# Fitting a nanobody to a cytochrome c domain protein

The target is a protein containing a cytochrome c domain, and the binder is a 113-residue nanobody. Numbering runs sequentially along each chain, without an antibody scheme.

Target sequence: MRQLLASLAITLGAVGTVHADMQSDADAAAGKEKAQACAACHGPTGVGIGPIFPNLAGQHAPYLARQIIDIRDGDRAVPQMVGQLDDYTDQDAWNVAAWFASQEPVVGQADPDQQLLERGKELYRAGDLAKGVPACSACHSPNGGGIGSAGYPALSGQHAEYIVTSLQAFAAGDRSNDLNGMMSDIASRMSDEDMEAVGNYVQGLH

Starting nanobody: EVQLVESGGGVVQPGGSLRLSCVASRIDISRDPMAWYRQTPGNQRDWLATITDKDKTIYADSVKGRFTVSRDNAKNTVYLQMNSLRPEDTALYYCRDLLRQYWGQGTLVTVSS

The site on the target combines helical residues, including Ala40, Cys41, Pro79 and Gln80, with loop residues such as Pro44, Ile49, Ile52 and Phe53. All structures and binding outcomes here are computed, not measured. Each step mutates the nanobody and is compared with the best design so far.

## CDR2 and CDR3 near the target's Ala40 and Ile52

Step 1 changes Thr50 to Val in CDR2 and Leu99 to Trp in CDR3. Thr50 hydrogen-bonds to the target's Ala40 backbone, and Leu99 rests against its Ile52. The pair is expected to weaken the complex greatly, and is dropped. No reliable pose emerges. Valine lacks the hydroxyl for that bond and tryptophan may be too bulky, so either could be responsible.

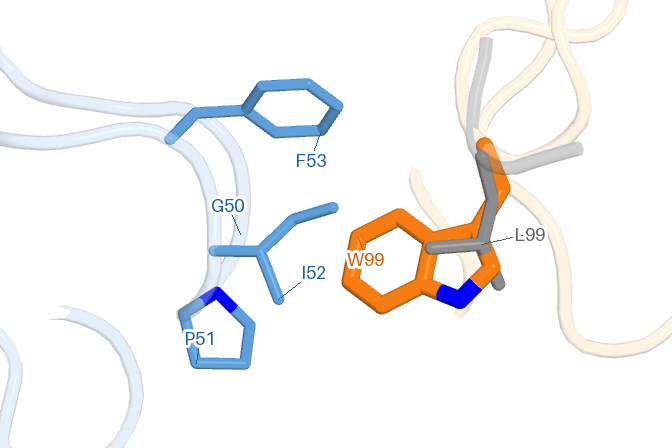
Leu99 to Trp near the target's Pro51, Ile52 and Phe53, with the old side chain gray, the new one orange and target residues blue. Dashes in these pictures mark polar contacts in a single prediction; the discussion ignores those that don't recur across predictions.

Step 2 changes Lys56 to Glu in CDR2, where the lysine makes no lasting contact, and Leu99, against the target's Ile52, to Ile. Predicted affinity rises, and both mutations are kept. Glu56 stays clear of the target, while Ile99 touches both its Ile52 and Phe53. The branched side chain plausibly fits this hydrophobic patch better, although the charge reversal may contribute.

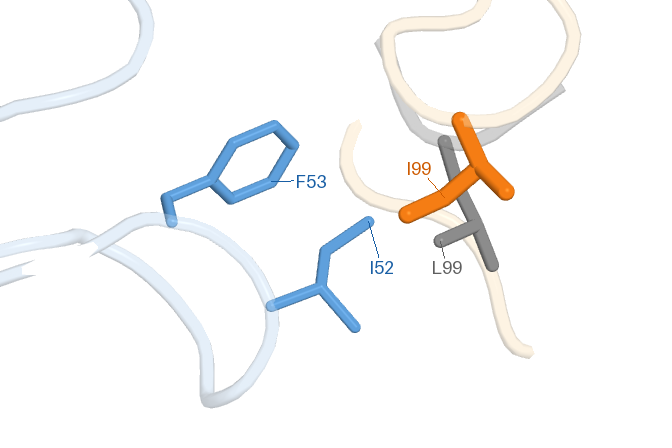
Leu99 to Ile beside the target's Ile52 and Phe53.

Step 3 changes Thr50 to Asn and Thr52 to Asp in CDR2. The first bonds to the target's Ala40, and the second grazes its Ile49. This likely makes a much looser binder, and is discarded. The model finds no convincing placement. Asparagine may miss the bond geometry, or aspartate's charge may sit poorly beside a hydrocarbon.

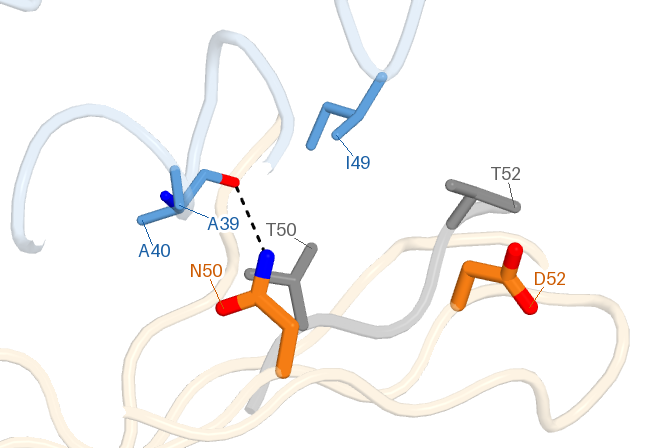
Thr50 to Asn and Thr52 to Asp near the target's Ala39, Ala40 and Ile49.

## CDR3 along the target's Cys41 and Gln80

Step 4 changes Arg96 to Asn and Gln101 to Val in CDR3. Arg96 hydrogen-bonds to the backbone of the target's Gln80, and Gln101 leans on the same residue. We expect a weaker complex, so neither stays. Val101 still touches the target's Gln80, but Asn96 has no stable contact, probably because it lacks arginine's reach.

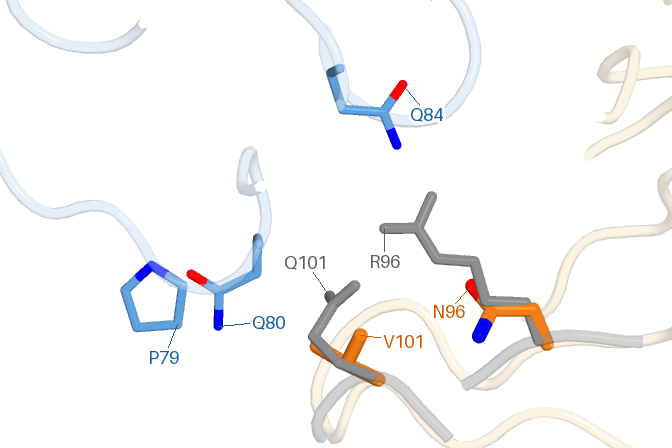
Arg96 to Asn and Gln101 to Val near the target's Pro79, Gln80 and Gln84.

Step 5 changes Leu98 to Trp and Ile99 to Trp. Leu98 lies against the target's Cys41, and Ile99 against its Ile52 and Phe53. Predicted affinity falls sharply, and the pair is set aside. The pose becomes uncertain, perhaps because adjacent indole rings overfill the available space.

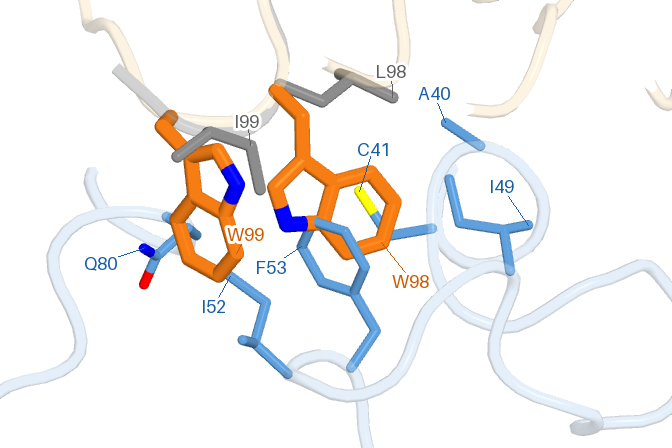
Leu98 to Trp and Ile99 to Trp, overlaid on the earlier design's pose, near the target's Cys41, Ile52 and Phe53.

Step 6 changes Pro33 to Val in CDR1 and Gln101 to Asn. The old residues touch the target's Ile49 and Gln80, respectively. Binding is likely neither tighter nor looser, and the best design so far stands. Both contacts survive. Asn101 adds a hydrogen bond to the target's Pro79 backbone, and the nanobody's Ile99 backbone bonds to the target's Gln80. The contacts do not explain why this brings no gain.

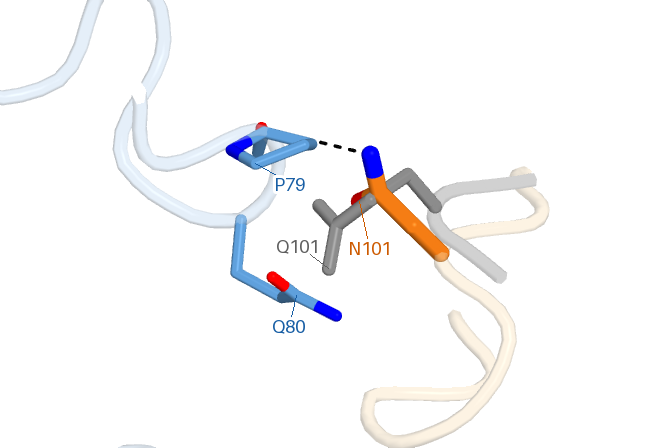
Gln101 to Asn beside the target's Pro79 and Gln80.

Step 7 changes Thr57 to Gln, at a CDR2 position with no persistent contact, and again Gln101, against the target's Gln80, to Asn. The complex is expected to strengthen, and both carry forward. The bonds to the target's Pro79 and Gln80 return, and the nanobody's Thr52 settles onto the target's Ile49, while Gln57 makes no steady contact. The shorter amide seems well placed, but the previous step shows that its effect depends on the accompanying mutation.

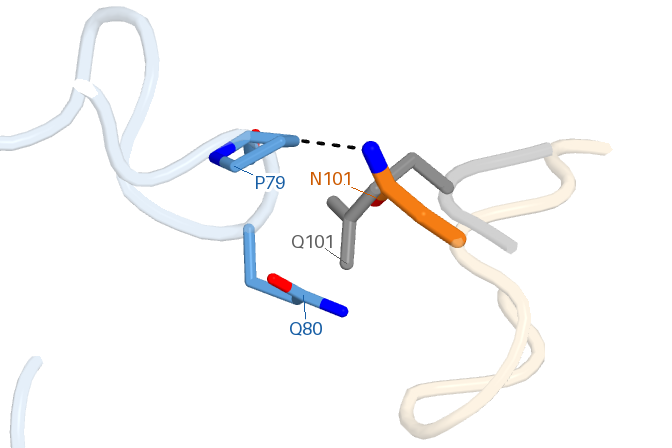
Gln101 to Asn with the target's Pro79 and Gln80.

Step 8 changes Thr52 to Pro and Leu98 to Tyr, replacing residues that touch the target's Ile49 and Cys41, respectively. Much of the predicted affinity is lost, and neither is retained. There is no dependable pose. Proline could distort CDR2, or tyrosine could crowd the space leucine fills.

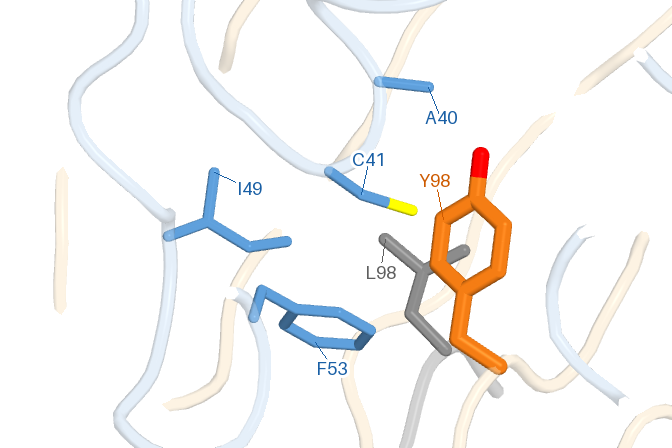
Leu98 to Tyr near the target's Ala40, Cys41, Ile49 and Phe53.

Step 9 changes Leu98 to Gly and Ile99 to Val. Leu98 meets the target's Cys41, while Ile99 covers its Ile52 and Phe53 and bonds through the backbone to its Gln80. The binder is likely far looser, and the pair is rejected. Docking is again uncertain. Both mutations remove hydrophobic surface, and glycine may also make the loop too flexible.

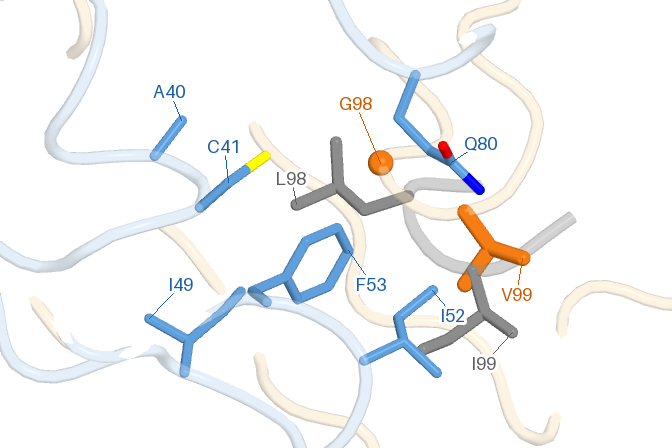
Leu98 to Gly and Ile99 to Val near the target's Cys41, Ile52 and Phe53.

## The surface around the target's Ile49 and Pro79

Step 10 changes Pro33 to Phe and Asn101 to Thr. Pro33 touches the target's Ile49, while Asn101 bonds to its Pro79 and touches its Gln80. The complex is expected to weaken markedly, so both are dropped. Phe33 spreads across the target's Ile49, Gly50 and Phe53. Thr101 touches the target's Pro79 and Gln80 without the hydrogen bond, and the nanobody's Asp61 loses a backbone bond to the target's Gln36. The lost bonding may outweigh the added packing.

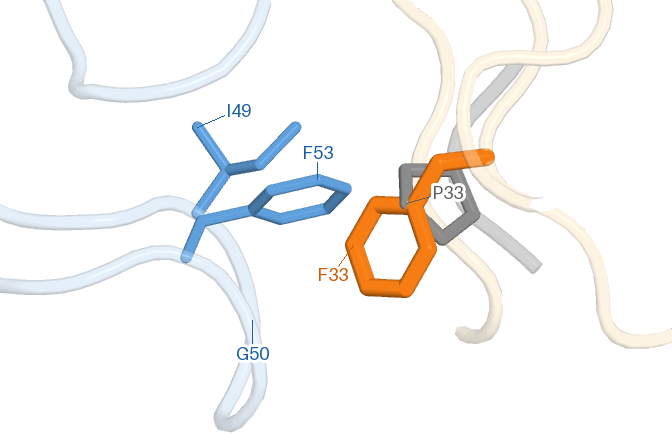
Pro33 to Phe beside the target's Ile49, Gly50 and Phe53.

Step 11 changes Pro33, against the target's Ile49, to Tyr, and Thr50, bonded to its Ala40, to Ser. Affinity is gained in the prediction, and both are adopted. Tyr33 covers the target's Ile49, Gly50 and Phe53, and Ser50 preserves the hydrogen bond. The nanobody's Tyr37 and Ile58 gain packing on the target's Ala40 and Ile49, respectively, and its Trp47 backbone bonds to the target's Gln36. The backbone bonds from its Asp61 and Ile99 disappear. A broad ring paired with a smaller hydroxyl residue may let the surfaces sit closer, though neither mutation is tested alone.

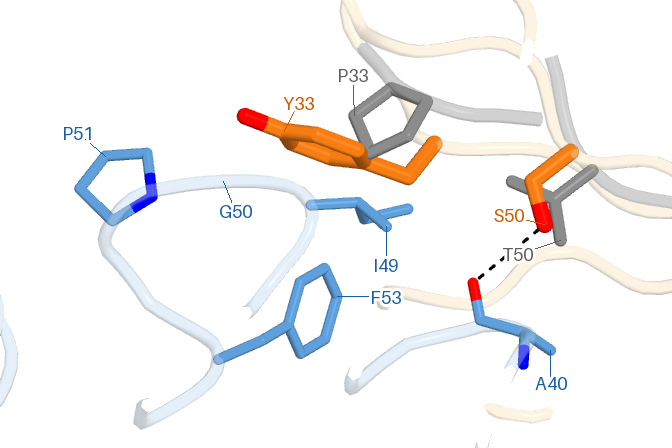
Pro33 to Tyr and Thr50 to Ser near the target's Ala40, Ile49, Gly50 and Phe53.

Step 12 changes Ile58 to Pro in CDR2 and Leu98 to Gly. Ile58 lies on the target's Pro44 and Ile49, and Leu98 now on its Ala40 and Cys41. This likely loosens binding greatly, and is not kept. Pro58 loses steady contact, and Gly98 only brushes the target's Phe53 and Gln80. New hydrogen bonds from the nanobody's Tyr37 and Gln44 to the target's backbone apparently cannot replace the hydrophobic packing.

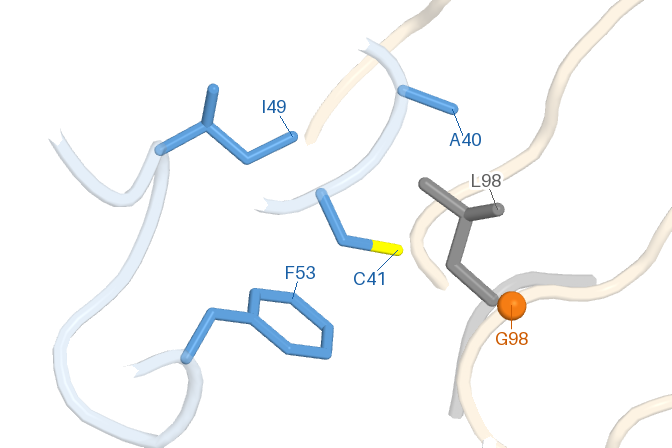
Leu98 to Gly near the target's Ala40, Cys41, Ile49 and Phe53.

Step 13 changes Tyr33 to Ile and Thr52 to Trp. Both old residues touch the target's Ile49, and Tyr33 also its Gly50 and Phe53. We expect a much weaker complex, and neither stays. Both replacements still reach the target's Ile49, and Ile33 keeps its Phe53 but loses its Gly50. The nanobody's Tyr37, Trp47 and Ile58 give up contacts, while Ile58 and Asp61 find others. Redistributing bulk probably shifts the whole face.

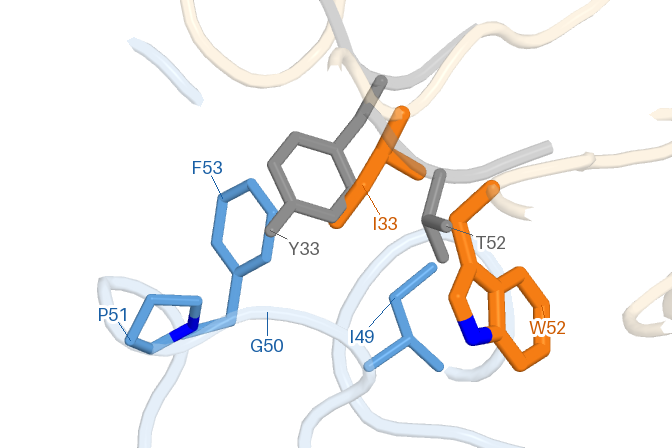
Tyr33 to Ile and Thr52 to Trp near the target's Ile49, Gly50 and Phe53.

Step 14 changes Ile58 to Arg and Asn101 to Arg. Ile58 covers the target's Pro44 and Ile49, while Asn101 touches its Gln80 and now bonds to the backbone of its Pro79 and Val82. Predicted affinity drops steeply, and the pair is discarded. No trustworthy pose results. Long, charged side chains plausibly suit neither the nonpolar patch nor the short-range bonds.

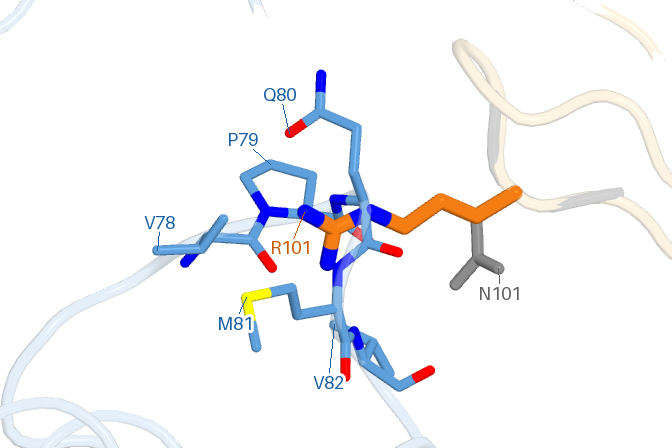
Asn101 to Arg, overlaid on the earlier design's pose, near the target's Pro79, Gln80 and Val82.

Step 15 changes Tyr33 to Trp and Ser50 to Lys. Tyr33 spans the target's Ile49, Gly50 and Phe53, and Ser50 bonds to its Ala40. The binder is likely much looser, so neither carries forward. It docks differently, with Trp33 on the target's Pro79 and Gln80, and Lys50 bonding to the backbone of its Pro79 and Val82. The original arrangement may have no room for the larger pair.

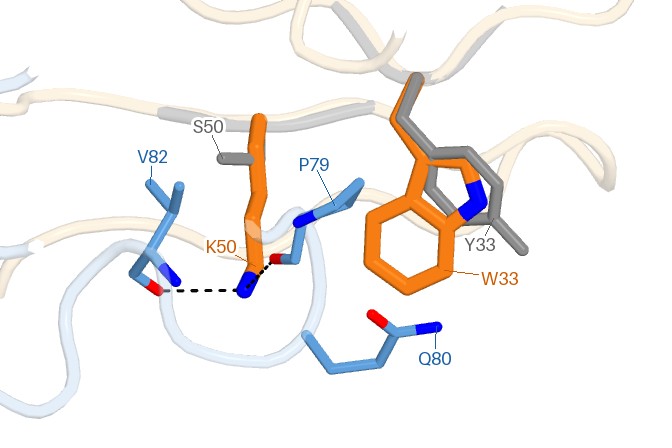
Tyr33 to Trp and Ser50 to Lys near the target's Pro79, Gln80 and Val82, with the old binder overlaid on the new pose.

## The whole interface

The best design overall comes from step 11 and carries Tyr33, Ser50, Glu56, Gln57, Ile99 and Asn101. It is predicted to bind far better than the start, with a confidently modelled interface.

Final nanobody: EVQLVESGGGVVQPGGSLRLSCVASRIDISRDYMAWYRQTPGNQRDWLASITDKDEQIYADSVKGRFTVSRDNAKNTVYLQMNSLRPEDTALYYCRDLIRNYWGQGTLVTVSS

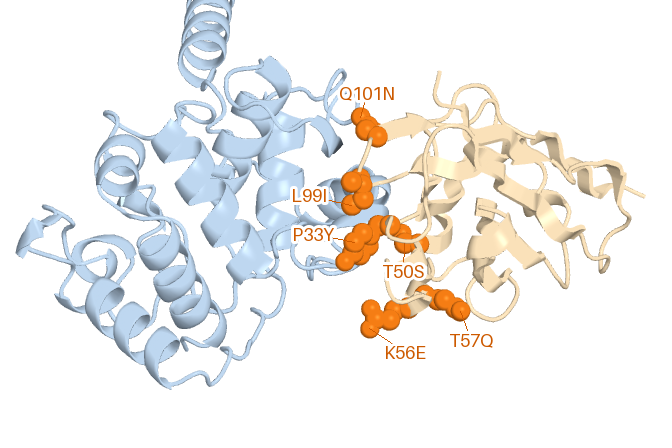
The final complex, with the target pale blue, the binder pale orange and side chains that differ from the start as orange spheres.

The predictions favor closely fitted hydrophobic packing. On the nanobody, that means Tyr33 over the target's Ile49, Gly50 and Phe53, and medium-sized aliphatic residues nearby: Ile58 on the target's Pro44 and Ile49, Leu98 on its Ala40 and Cys41, and Ile99 on its Ile52 and Phe53. The nanobody's Thr52 also rests on the target's Ile49, while framework Tyr37 and Trp47 cover the helix around the target's Ala40.

They also favor polar side chains of the proper length to reach the target's backbone: a small hydroxyl residue at nanobody position 50 for the target's Ala40, arginine at 96 for its Gln80, and asparagine at 101 for its Pro79 and Val82.

Since mutations came in pairs, the cautions are provisional. The predictions disfavor aromatics or glycine at nanobody position 98, tryptophan at 99, proline or added charge at 52 and 58, loss of the hydroxyl at 50, and arginine at 101.